The target is an ArsC family transcriptional regulator.

Target sequence: MNLIVIGTKKCKETQKAERYFKERRIQFHFRDLNEKGLAKGELENITRSLDIDEVFDENGDRFKKLNLQYMVFNKFDKLLEDSLLLKTPVVRNGSKCTVGFDPDTWKKWIEESKK

Starting binder sequence: GMSPREKARELARIAEGYLANPAAIPNVPLEEAEEVMVASFMLIDELEEEDEEFRRVRRRFEEIRKKDELSSEDFIELLRLLLKIFRRHA

In silico complex, binder last:
């Protein structure tokens, strides 16, 4: 099991995901979007598992600050331009991903890894 | 700054300019069209009207926003809808 938690240090939902795995002694890598934006390959891997509409944050302050409600754009390309438009956390387990706090899915992954 | 009436007058003039020669619209840079759309829909929100013309243009814009790019045809369509509103408020 190879877990990557993608988010930001200030995101409370990202912090909850990190605590979930730490409390269960599950190793993970924290991928901080403020240190480095998403690479194209990273976003391609995420969007194989999750629809782009599921991971694009239309409700956040970044979306409003960029006036994106008044624009027509490709969401994939826009996320590559500005990774802070990603809903966080995104948690990757190899080719599988979740978005947001999804302990039921993570519990299943942990149980599967023990076999 | 500009009042809503003054903004509507200026945006009506701009829309009329584009619509006077639709064949030239494919040559308009995307950034220029975006600036017009941002200014137009900011004014639509500032006016805070709820009549059918406002609902129609908002619905049509939300449908167009599902696309990956603003086409010239969509820009022309939106300008025609917006012009009706802007002339009323100019």
């Amino acid at each position: 099991m190879n877990l990557i938690v993608i988010g930001t240090k200030k995101c409370k939902e990202t912090q909850k995901a990190e605590r979930y795995f730490k409390e269960r002694r599950i190793q993970f890598h924290f991928r901080d979007l403020n240190e480095k934006g998403l690479a194209k390959g990273e976003l391609e891997n995420i969007t194989r598992s999750l629809d782009i509409d599921e991971v694009f944050d239309e409700n956040g302050d970044r979306f409003k600050k960029l006036n994106l409600q008044y624009m027509v754009f490709n969401k994939f390309d826009k996320l590559l331009e500005d990774s802070l438009l990603l809903k966080t956390p995104v948690v990757r387990n190899g080719s599988k991903c979740t978005v947001g706090f999804d302990p039921d899915t993570w519990k299943k992954w942990i149980e599967e890894s023990k076999k | 700054g500009m009042s809503p009436r003054e903004k509507a007058r200026e945006l009506a003039r701009i829309a009329e300019g584009y619509l006077a020669n639709p064949a030239a619209i494919p040559n308009v840079p995307l950034e220029e069209a975006e600036e017009v759309m941002v200014a137009s829909f900011m004014l639509i929100d500032e006016l805070e009207e709820e009549d059918e013309e406002f609902r129609r243009v908002r619905r049509r814009f939300e449908e167009i926003r599902k696309k990956d790019e603003l086409s010239s045809e969509d820009f022309i369509e939106l300008l025609r809808l917006l012009l009706k509103i802007f002339r009323r408020h100019a």

All structures and binding effects here are computed predictions, not laboratory measurements.

The first step, Arg65Met in the binder's fourth helix, ranks far worse than the starting design. The arginine hydrogen-bonds to the backbone of target Leu68 and Met71 and rests against target Gln69. Methionine's side chain cannot donate hydrogen bonds, which probably explains the drop, although the variant cannot be placed reliably on the target.

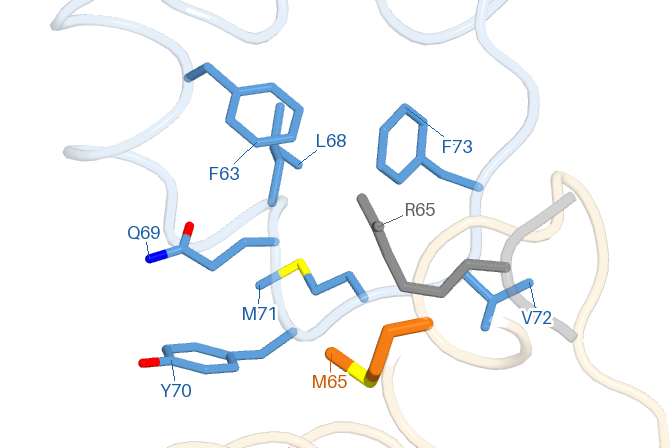
Arg65Met overlaid on the earlier pose near target Leu68, Gln69 and Met71, with the old side chain gray, the new one orange and target residues blue. Throughout, dashed lines are the polar contacts of just the one model drawn; the text goes by what most predictions agree on, which may be fewer bonds.

With Leu70Val, in a binder loop, predicted affinity is lower than for the start. The leucine lies against target Val72. A shorter, beta-branched valine may not reach as well, but its modelled position is uncertain.

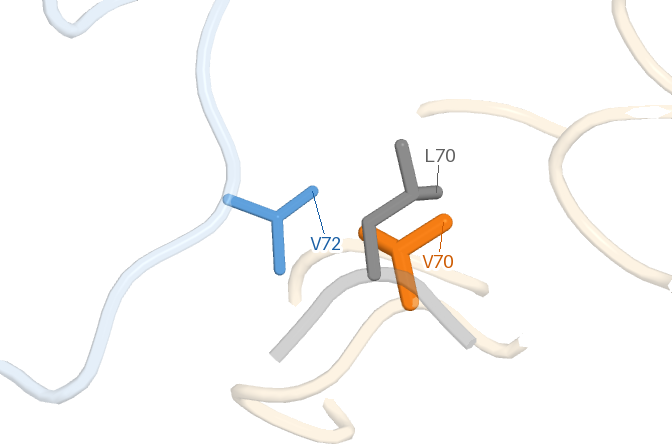
Leu70Val beside target Val72.

Arg65Pro scores far below the start and gives no dependable model of the complex. Like methionine, proline cannot replace the arginine's hydrogen bonds to the target backbone, and it may also distort the fourth helix.

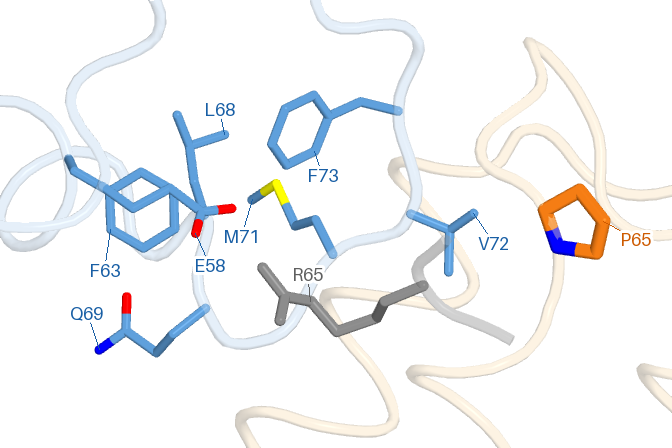
Arg65Pro overlaid on the earlier pose near target Leu68, Gln69 and Met71.

The loop mutation Glu69Met reduces predicted binding relative to the start. The glutamate only grazes target Val72 and the methionine's placement is unclear, so the contacts do not explain this result.

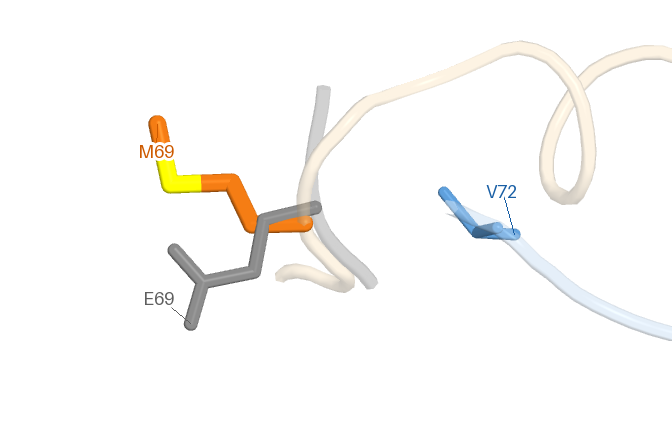
Glu69Met overlaid on the earlier pose beside target Val72.

Phe41Tyr, in the third helix, is expected to be a much weaker binder than the start, which remains the running best. The phenylalanine sits against target Tyr70. An added hydroxyl might crowd this contact or be buried without a partner, though the variant's binding geometry is too uncertain to tell.

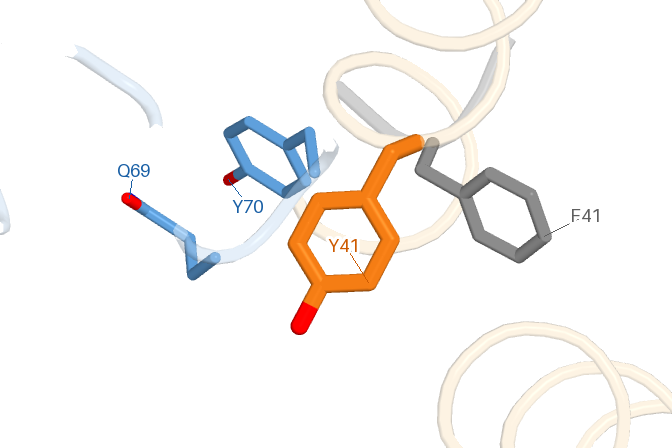
Phe41Tyr overlaid on the earlier pose near target Gln69 and Tyr70.

Glu34Asn, in the same helix, ranks better and becomes the running best. Where glutamate hardly reaches target Val72, asparagine hydrogen-bonds to that residue's backbone and leans on target Met71. Binder Arg65 also gains contact with that methionine. A short, neutral amide, able to donate as well as accept hydrogen bonds, seems well suited to the exposed backbone of this target loop.

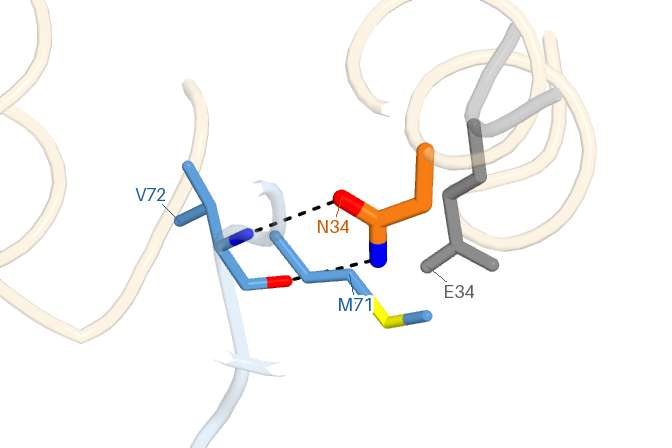
Glu34Asn with target Met71 and Val72.

Predicted affinity for Phe41Val is much lower than for the running best. Valine still touches target Tyr70, but binder Asp45 loses its hydrogen bond to that tyrosine, and binder Phe61 loses contact with target Met71 and Val72. Together with Phe41Tyr, this suggests that a large, wholly nonpolar ring is needed here to seat the surrounding interface.

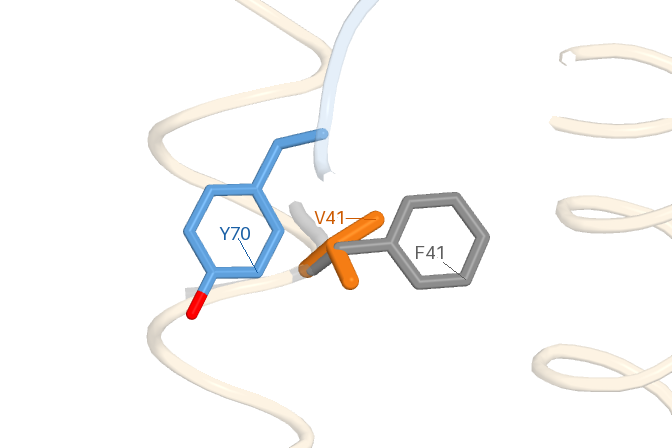
Phe41Val beside target Tyr70.

Arg65Leu ranks far worse than the running best. In this background the arginine presses against target Gln69 and Met71 besides making its backbone hydrogen bonds. The variant's contacts cannot be read with confidence, but leucine offers only nonpolar surface, so the missing hydrogen bonds are again the likely cause.

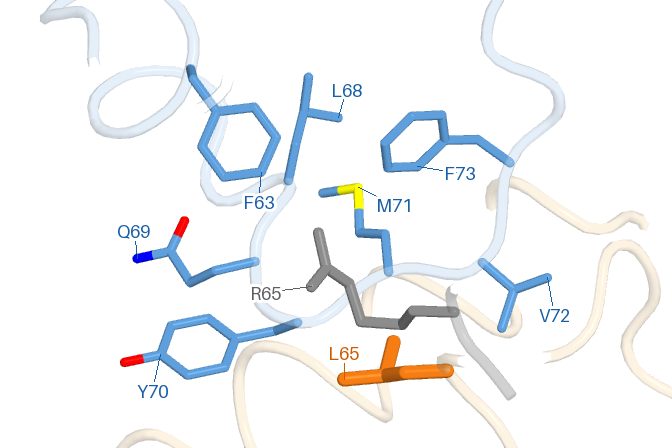
Arg65Leu among target Leu68, Gln69 and Met71.

The next step, Met37Phe/Glu69Ser, improves predicted binding, and both mutations are carried forward. In the third helix, a methionine that only brushes target Tyr70 gives way to a ring resting on target Val72. Binder Leu30 and Arg65 gain contact with that valine too, while the loop serine stays as marginal to it as the glutamate was. Better burial of the valine is a plausible reason, but neither mutation is tested alone, so the credit cannot be assigned.

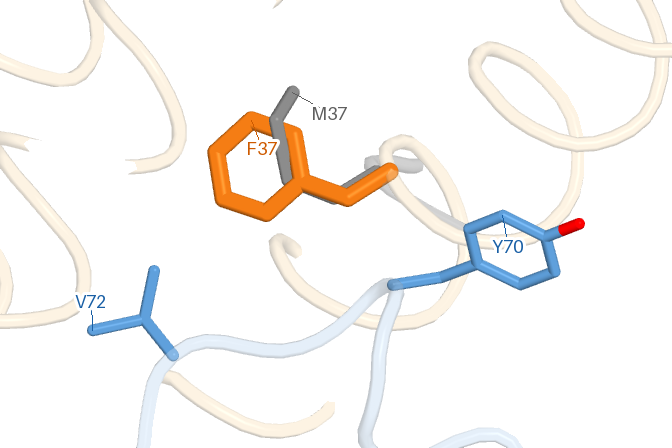
Met37Phe with target Tyr70 and Val72.

Asn34Ser scores far below the new running best. Serine is polar but may be too short to reproduce the asparagine's contact with target Met71 and its hydrogen bond to the backbone of target Val72. No reliable bound arrangement is available to check this.

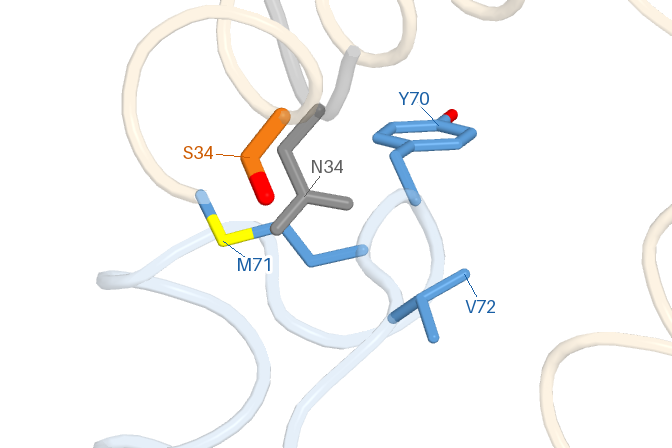
Asn34Ser near target Tyr70, Met71 and Val72.

Phe61Ile, in the fourth helix, is expected to be a weaker binder than the running best. The phenylalanine spans target Tyr70, Met71 and Val72, whereas isoleucine only skims the tyrosine and valine. Binder Ile64 picks up contact with target Val72, but binder Phe37 loses it. The broad ring apparently covers this hydrophobic stretch better than a smaller, branched side chain can.

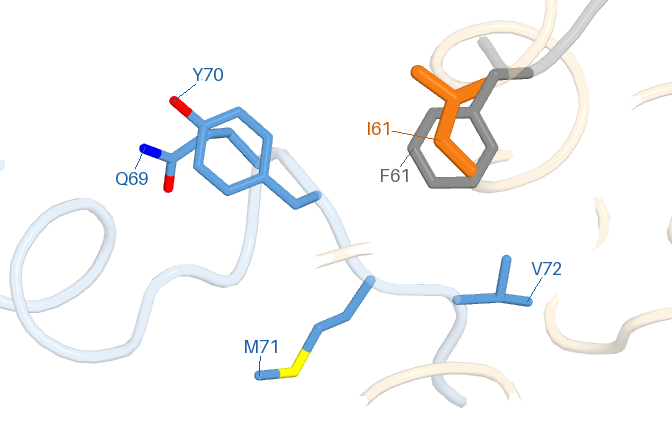
Phe61Ile with target Tyr70, Met71 and Val72.

With Glu62Thr/Arg65Phe, predicted binding is greatly reduced from the running best, and the docked position is in doubt. Binder Glu62, also in the fourth helix, has only a glancing contact with target Gln69, while the arginine grips the target backbone and lies along target Gln69, Met71 and Val72. Losing the arginine would fit the earlier steps, but the threonine may contribute as well.

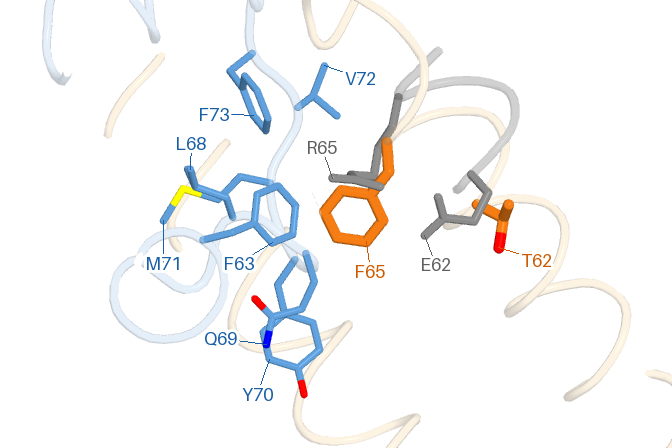
Glu62Thr/Arg65Phe overlaid on the earlier pose near target Leu68, Gln69, Met71 and Val72.

Asp68Gly, in the binder loop, scores above the running best and is kept. Just before this step, the aspartate lies against target Asn74 and Lys75. Glycine instead makes a backbone-to-backbone hydrogen bond with target Asn74, and binder Ile64 gains contact with target Val72. The starting design has that same bond with aspartate, so glycine is not required for it, but its flexibility may help the loop form it in this background.

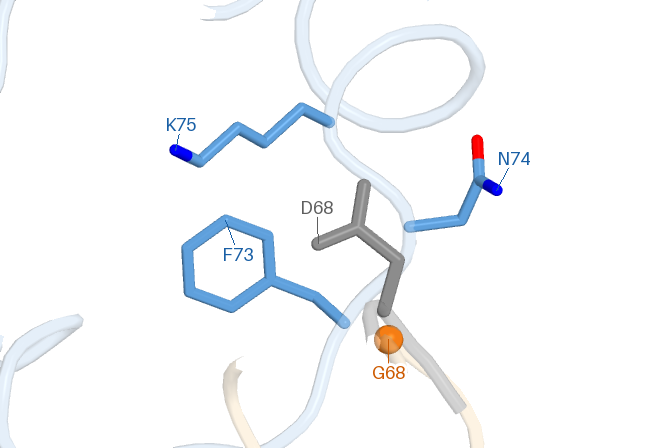
Asp68Gly beside target Phe73, Asn74 and Lys75.

Phe54Ile leaves predicted binding essentially unchanged and is not carried forward. Neither side chain at this fourth-helix position makes lasting contact with the target, which is probably why the swap matters so little.

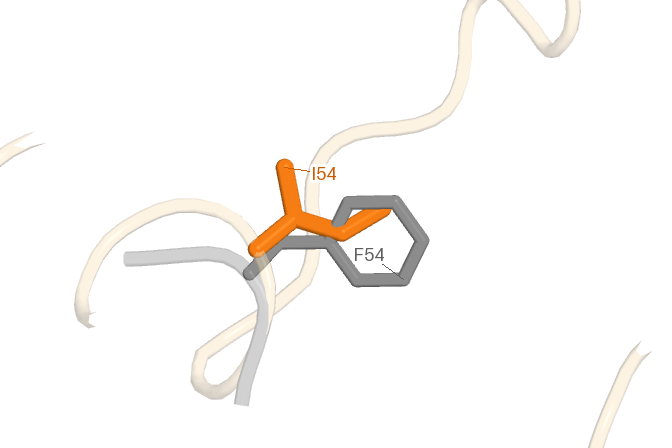
Phe54Ile, with no target residue near enough to draw.

Asn34Glu, which restores the starting residue, ranks far worse than the running best. The hydrogen bond to the backbone of target Val72 disappears, and glutamate only grazes that valine and target Met71. Binder Leu30 and Phe37 also come away from the valine, suggesting that the asparagine helps hold the target loop where these hydrophobic neighbours can reach it.

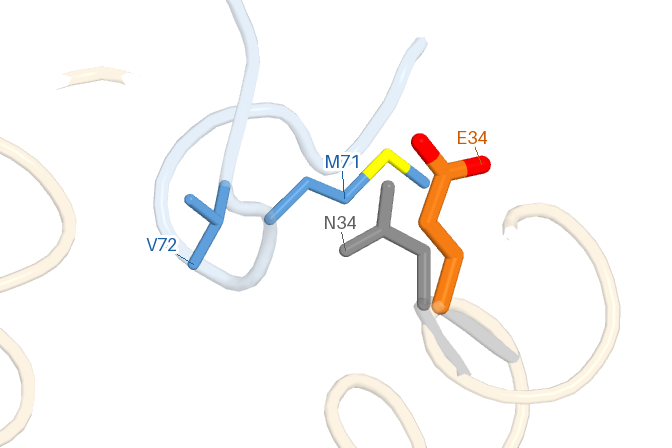
Asn34Glu with target Met71 and Val72.

Ala20Gly/Phe37Leu scores about level with the running best, which stays as it is. Binder position 20, in the first helix, has no persistent target contact with either residue. Leucine at 37 only brushes target Tyr70 and Val72, and binder Leu30 and Arg65 lose contact with that valine while binder Leu70 gains it. The packing may simply redistribute, though the two mutations' effects cannot be separated.

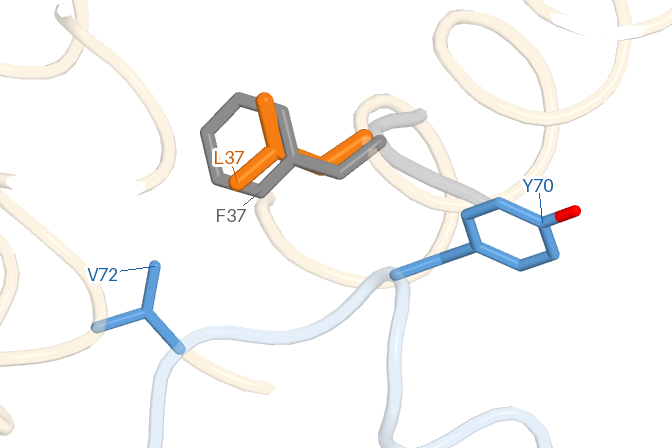
Phe37Leu near target Tyr70 and Val72.

The best design overall is Glu34Asn/Met37Phe/Asp68Gly/Glu69Ser. Its predicted affinity is much higher than the start's, and its interface is modelled with confidence.

Final binder sequence: GMSPREKARELARIAEGYLANPAAIPNVPLEEANEVFVASFMLIDELEEEDEEFRRVRRRFEEIRKKGSLSSEDFIELLRLLLKIFRRHA

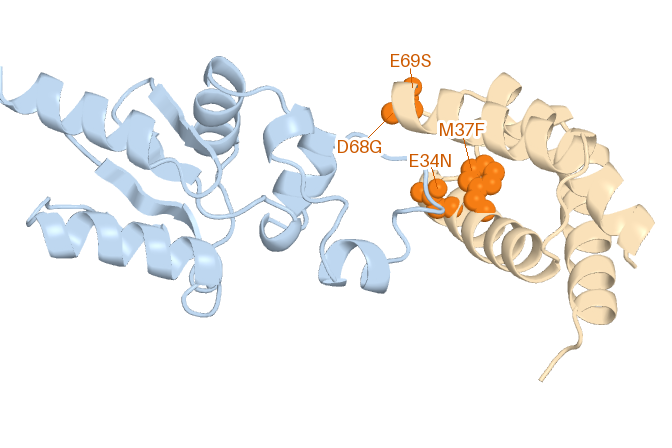
The whole final complex, with the target pale blue, the binder pale orange and side chains that differ from the start as orange spheres.

The predictions favor a binder that covers the hydrophobic side chains of the target loop from Asn67 to Asn74 while hydrogen-bonding to its backbone. On the binder, that means arginine at 65 for the backbone of target Leu68, Gln69 and Met71, asparagine at 34 for the backbone of target Val72, and glycine at 68 to pair with the backbone of target Asn74.

For packing, they favor phenylalanine at binder positions 41 and 61, the first against target Tyr70 and the second across target Tyr70, Met71 and Val72. Binder Val38, Met42 and the hydrogen-bonding Asp45 also surround the tyrosine, and binder Leu30 and Ile64 flank the valine, though none of these is varied. Binder position 37 appears to accept phenylalanine or leucine, each tested only alongside another mutation.

The binder changes to avoid, on these predictions, are nonpolar replacements for Arg65, serine or glutamate at 34, tyrosine at 41, methionine at 69, and smaller beta-branched side chains at 41, 61 or 70.